The target is an HdeA/HdeB family protein from Roseobacteraceae.

Target sequence: MRNLTIASCLSLVVLSSPVFADKAEECQLQADIVTRATELRIERNSQKKTLEIMTSGEDEAVAEAYIGAVPAIVDWIYTLKRKELKQEVGPGESYYSSCVAQ

Starting nanobody: DVQLVESGGGLVQAGGSLRLSCAASGFTFGDLGAYWGRQAPGKGREWVSGISADGGGTAYASSVKGRFTISRDNAKNTLYLQMNNLKPEDTALYYCARLSSRYSGGGTDAGIHWGQGTQVTVSS

Modelled complex:
């Protein structure tokens, strides 16, 4: 009878997760919005359509507390060149790195 | 250097109105989207409204939609938040923010610059 007790030890990971956002979590939630806007633009949605999708209240990539960040992020993503959108380290990952470095 | 200075907060009765202003300096305001955020004591930060650089795209948190109106005057480097039908739950420190400068290299210089904030207190 091996390893069943290992699963109960994993429940302790919950204790390390703060209930409220810290800086890394805030930066990740914003980066998720950047990534989502990038995906929708790569799919060739217009800027207006992307804004409508991401502010609908039904887009899981957009946390409710951050819906006000969407217009500025979408505006920025639609100024980029397509090659910048498709880089291996895309805009969302780059955003996260800059955000946490502050 | 970059500065964002909020004003227009105060004490107001429920149902009242306030208009917040954010004076921007040290950068070309019209090149960047901007936001209003708020934070109540003991709560997380909420992005209540945002606006694109040209003013054409706006968004509102569901808690304020229909009551708050974001606007900007790029000739005056100023962001506004008209707050109507205020409720006690709108009590918070309100701050404006901008996305960092437009990026032109491999990494992003994406950061959020926040003002110091202006207090809004809504009494019942």
């Amino acid at each position: 009878m091996r390893n069943l007790t290992i699963a109960s030890c994993l429940s302790l990971v919950v204790l390390s997760s703060p209930v409220f956002a810290d800086k890394a979590e805030e930066c990740q939630l914003q980066a998720d919005i950047v990534t989502r806007a990038t995906e929708l633009r790569i799919e060739r949605n217009s800027q207006k359509k992307t804004l409508e999708i991401m502010t609908s209240g039904e887009d899981e990539a957009v946390a409710e507390a951050y819906i006000g960040a969407v217009p500025a992020i979408v505006d920025w993503i639609y100024t980029l060149k397509r090659k910048e959108l498709k880089q291996e380290v895309g805009p969302g990952e780059s955003y996260y790195s800059s955000c946490v470095a502050q | 250097d970059v500065q964002l200075v909020e004003s227009g907060g105060g004490l107001v009765q429920a149902g009242g109105s306030l208009r917040l202003s954010c004076a921007a300096s040290g950068f070309t305001f019209g090149d960047l989207g901007a936001y209003w955020g708020r934070q109540a004591p003991g709560k997380g930060r909420e992005w209540v409204s945002g606006i694109s650089a040209d003013g054409g795209g706006t968004a509102y948190a569901s808690s304020v939609k229909g009551r708050f109106t974001i606007s900007r005057d790029n000739a005056k480097n100023t962001l506004y938040l008209q707050m109507n039908n205020l409720k006690p739950e709108d009590t918070a420190l309100y701050y404006c923010a901008r996305l960092s400068s437009r990026y032109s290299g491999g990494g992003t210089d994406a950061g959020i610059h926040w003002g110091q904030g202006t207090q809004v207190t809504v009494s019942s």

All structures and binding outcomes here are computed predictions, with no measurements behind them.

## Mutant 1: A59N

Problem: Binder A59, in CDR2, rests against target T55 and P71. What does A59N do?

Solution: It is predicted to diminish binding sharply, so the starting design remains the reference, the best so far. No reliable docking emerges, perhaps because the larger, polar amide fits poorly against the proline.

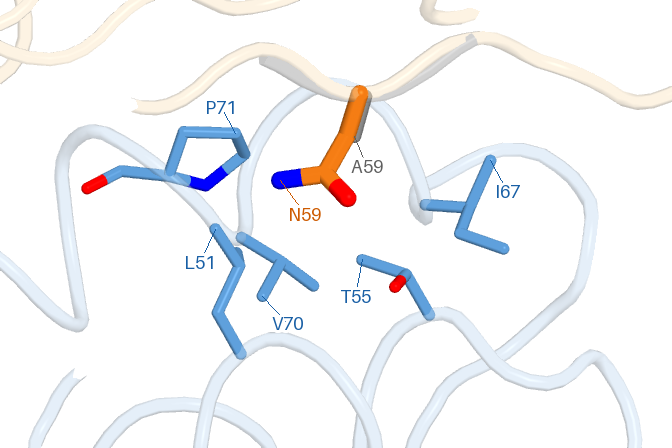
A59N overlaid on the reference pose near target T55 and P71, with the old side chain gray, the new one orange and target residues blue. Here and below, any dashes link polar atoms that lie close in one sampled model; the text follows the consensus of the predictions, so the two can differ.

## Mutant 2: G50H

Problem: The backbone of binder G50, in CDR2, hydrogen-bonds to that of target G68. How does G50H fare?

Solution: Predicted binding falls steeply, and the binder's placement becomes uncertain. Backbones this close probably leave no room for a histidine ring.

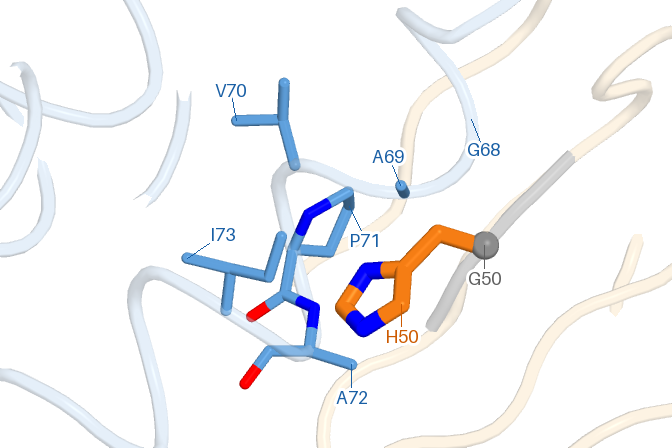
G50H overlaid on the reference pose, beside target G68 through I73.

## Mutant 3: I112L

Problem: Binder I112, in CDR3, grazes target Q30, Y95 and Q102. Does I112L matter?

Solution: Binding is predicted to stay about level, so I112 remains. Leucine, similarly sized and hydrophobic, brushes the same residues.

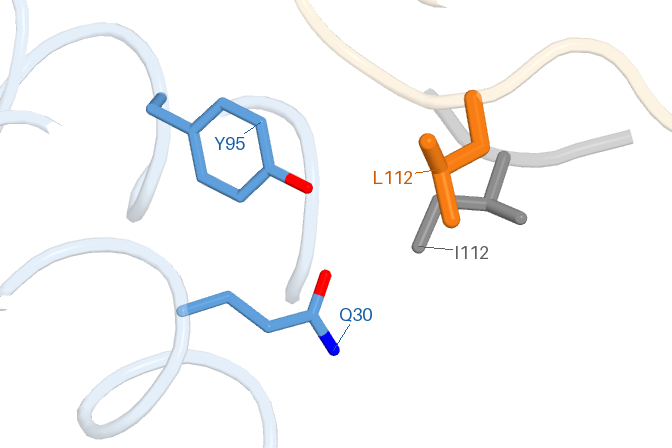
I112L with target Q30 and Y95.

## Mutant 4: D109F

Problem: Binder D109, in CDR3, only skims target S98. What follows from D109F?

Solution: The change is predicted to boost binding and joins the reference. F109 lies against target W76, Y95 and S98 and makes a backbone hydrogen bond to S98, while binder A110 loses target Y95. In this background, the ring plausibly covers the aromatic patch better than aspartate.

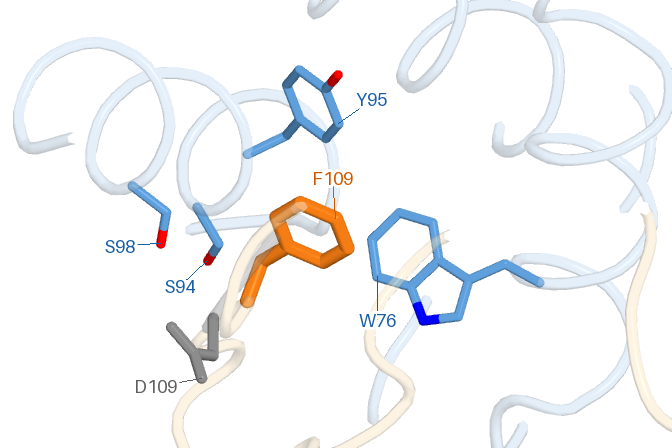
D109F with target W76, S94, Y95 and S98.

## Mutant 5: A59L

Problem: The methyl of binder A59 meets target T55 and P71. What happens with A59L?

Solution: A large loss of binding is predicted. Leucine also reaches target I67, but the binder shifts, breaking backbone hydrogen bonds from its W47 and G50 to target A65 and G68, respectively. Since polar and hydrophobic replacements both suffer, size is the likely limit.

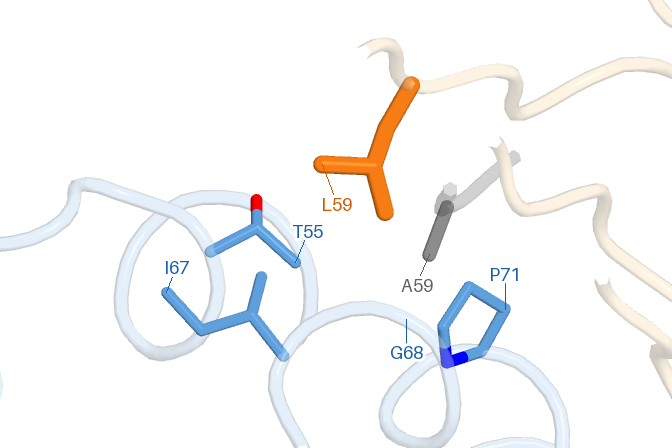
A59L with target T55, I67, G68 and P71.

## Mutant 6: F109M

Problem: Binder F109 contacts target W76, Y95 and S98. How does F109M compare?

Solution: Methionine is predicted to diminish binding, so F109 stays. The new side chain still meets target W76 and Y95, but the packing and hydrogen bond with S98 disappear, which may account for the drop.

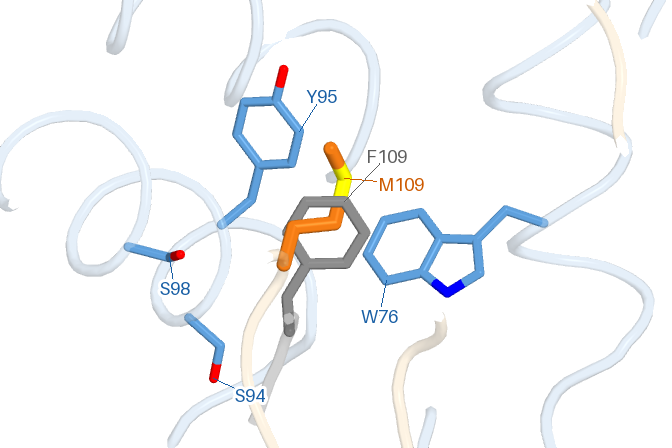
F109M with target W76, S94, Y95 and S98.

## Mutant 7: G57D

Problem: Binder G57, in CDR2, lightly brushes target L51 and P71. What is the effect of G57D?

Solution: Predicted binding diminishes. Aspartate touches target L51 and forms a salt bridge with target K48, but binder W47 loses packing against target Q30 and A69. The salt bridge may not repay those losses and the cost of a charge beside leucine.

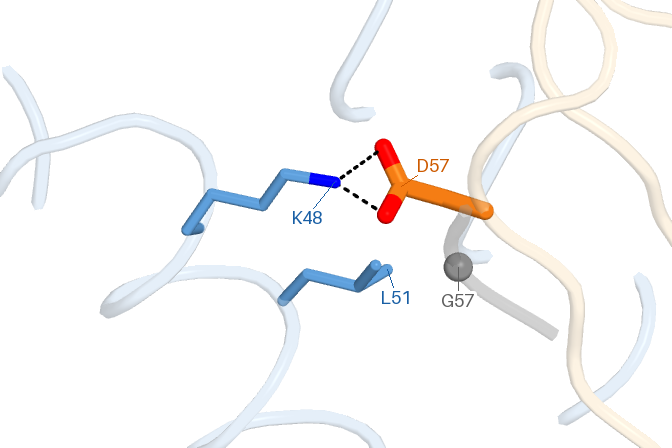
G57D with target K48 and L51.

## Mutant 8: G33K

Problem: Binder G33, in CDR1, makes a backbone hydrogen bond to target D75. What does G33K bring?

Solution: It is predicted to diminish binding greatly, and no dependable complex results. Lysine could in principle pair with the aspartate, but its long side chain probably cannot fit.

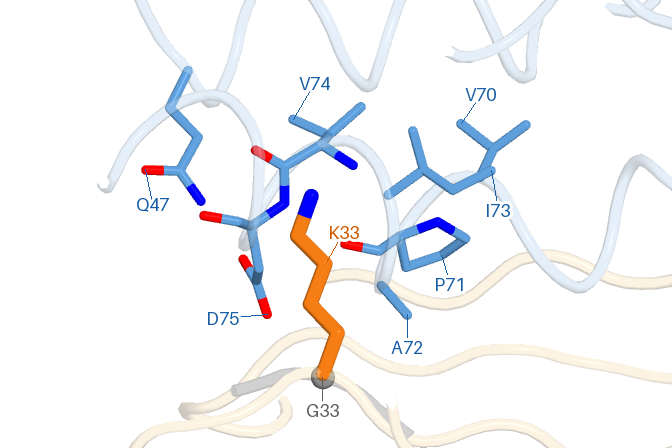
G33K overlaid on the reference pose, near target Q47 and V70 through D75.

## Mutant 9: A53Y

Problem: Binder A53, in CDR2, also has a backbone hydrogen bond to target D75. Where does A53Y lead?

Solution: A boost in binding is predicted, making this mutant the reference. Tyrosine keeps the bond and packs against target D75, likely adding useful contact area. Elsewhere, binder T108 gains a backbone hydrogen bond to target S94, and binder I112 settles against target Y95.

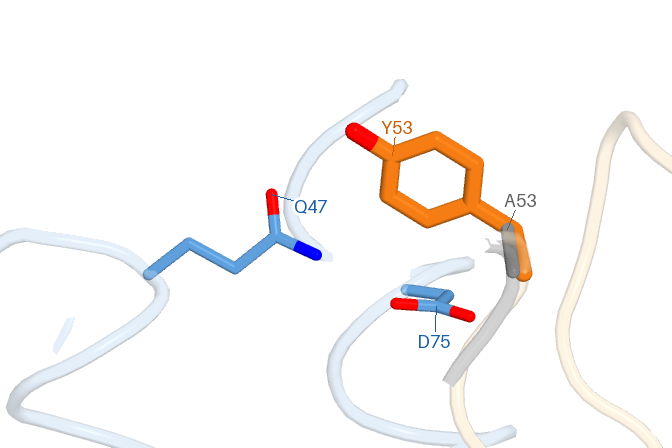
A53Y with target Q47 and D75.

## Mutant 10: I51V

Problem: Binder I51, in CDR2, has only glancing contact with target P71. Does I51V make a difference?

Solution: Predicted binding hardly moves, and I51 is kept. Valine is just as peripheral, suggesting the missing carbon contributes little.

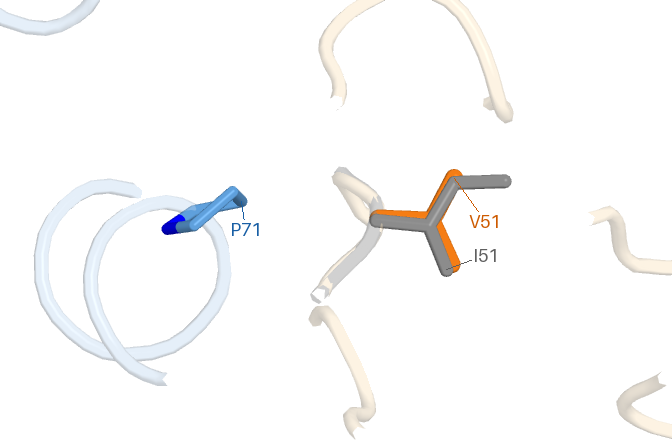
I51V with target P71.

## Mutant 11: G33Q

Problem: Binder G33 meets target D75 through a backbone hydrogen bond. How does the uncharged G33Q behave?

Solution: The change is predicted to diminish binding severely. Glutamine contacts target A72 and W76, but the bond to target D75 vanishes, as does packing on it by binder L32 and Y53. Together with G33K, this suggests long side chains disrupt a close approach.

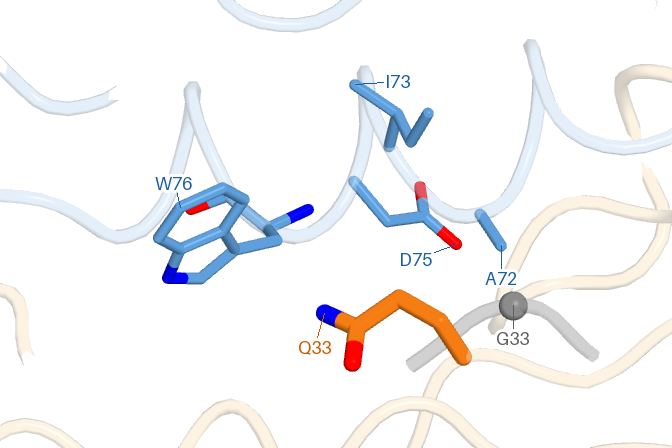
G33Q with target A72, I73, D75 and W76.

## Mutant 12: G57V

Problem: Binder G57 sits at the fringe of target L51 and P71. What about G57V?

Solution: Binding is predicted to be essentially unchanged, so G57 stays. Valine leans on target L51, while CDR3 trades some contacts for others. A side chain seems tolerable here, pointing to charge as the trouble with G57D.

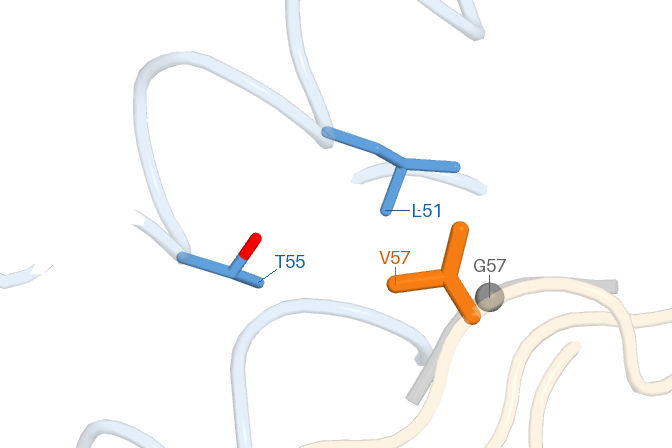
G57V with target L51 and T55.

## Mutant 13: G111E

Problem: Binder G111, in CDR3, just reaches target Q102. What comes of G111E?

Solution: Glutamate is predicted to boost binding and is carried forward. It merely grazes target S98, so its own contacts do not explain the gain. The loop may settle differently: binder L99, T108 and F109 gain packing on target Y95, E84 and V89, respectively, although binder Y103 and T108 lose other contacts.

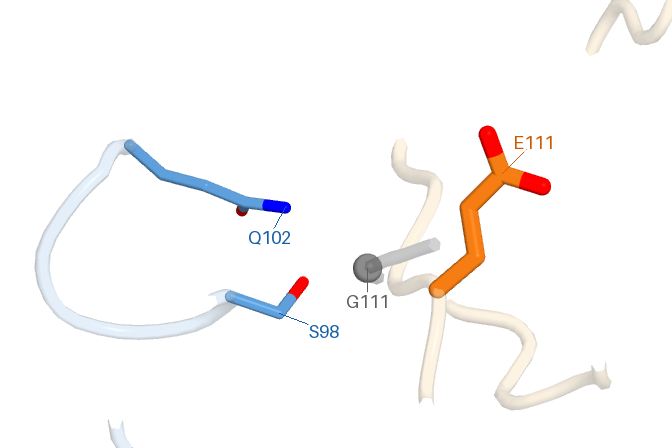
G111E with target S98 and Q102.

## Mutant 14: S101I

Problem: Binder S101, in CDR3, hydrogen-bonds to target W76. How does S101I turn out?

Solution: Predicted binding drops far below the reference. Isoleucine presses against target W76 but has no hydroxyl for the bond, and binder T108 and W47 lose hydrogen bonds to target E84 and Q30. A small polar residue apparently suits this spot better.

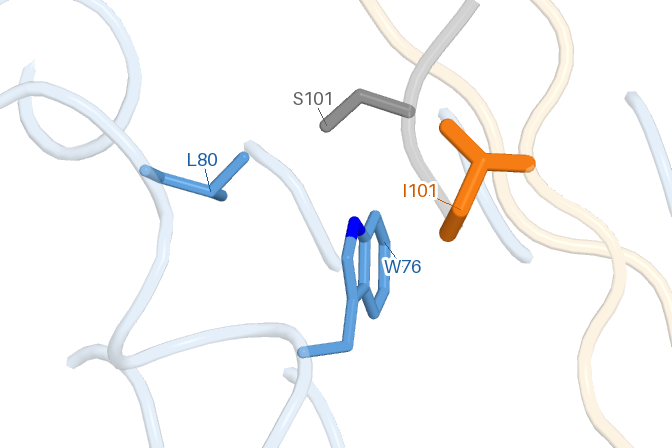
S101I with target W76 and L80.

## Mutant 15: L99V

Problem: Binder L99, in CDR3, nestles among target I73, W76 and Y95. What does L99V do?

Solution: No clear shift in binding is predicted, and L99 remains. Valine reaches the same residues, so either hydrophobic side chain seems adequate.

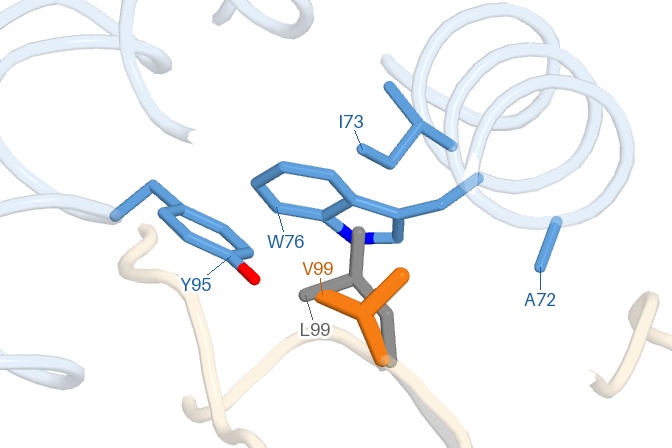
L99V with target A72, I73, W76 and Y95.

## Mutant 16: F109E

Problem: In the current reference, binder F109 rests on target V89 and S94. What results from F109E?

Solution: Binding is predicted to hold about steady, and the reference stands. Glutamate only skims target W76 and S94, so the contacts leave this unexplained. Possibly the ring matters less once G111E is present and the loop's contacts have changed.

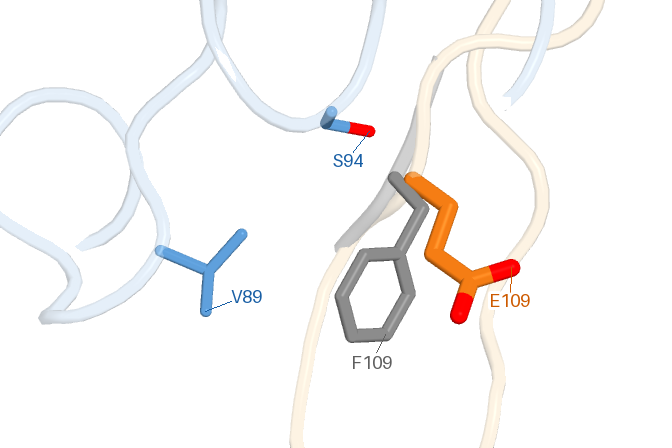
F109E with target V89 and S94.

## The overall best design

The best design combines A53Y/D109F/G111E and is predicted to bind far better than the start.

Final sequence: DVQLVESGGGLVQAGGSLRLSCAASGFTFGDLGAYWGRQAPGKGREWVSGISYDGGGTAYASSVKGRFTISRDNAKNTLYLQMNNLKPEDTALYYCARLSSRYSGGGTFAEIHWGQGTQVTVSS

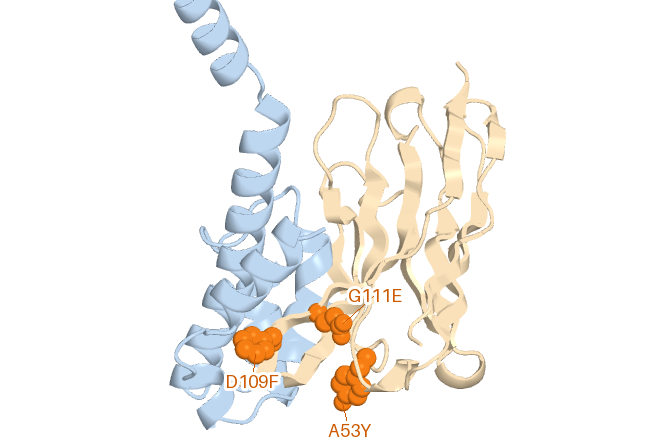
The final complex, with the target pale blue, the binder pale orange and the side chains of A53Y/D109F/G111E as orange spheres.

## What this target wants

The predictions favor small residues where the binder comes closest: G33 at target D75, G50 at target G68, and A59 against target I67 and P71. Beside these, binder Y53 offers a ring that packs on target D75. Framework W47 and S62 also hydrogen-bond to the target's E64 to G68 stretch, though neither is varied here.

In CDR3, they favor leucine or valine at 99 against target I73, W76 and Y95, a serine at 101 to hydrogen-bond with target W76, and glutamate over glycine at 111. Phenylalanine at 109 beats aspartate and methionine, although glutamate matches it in the final background.

The changes to avoid, by these predictions, are larger side chains at binder 33, 50 and 59, aspartate at 57, and hydrophobic bulk at 101. New packing tends to be a poor trade when it costs existing hydrogen bonds.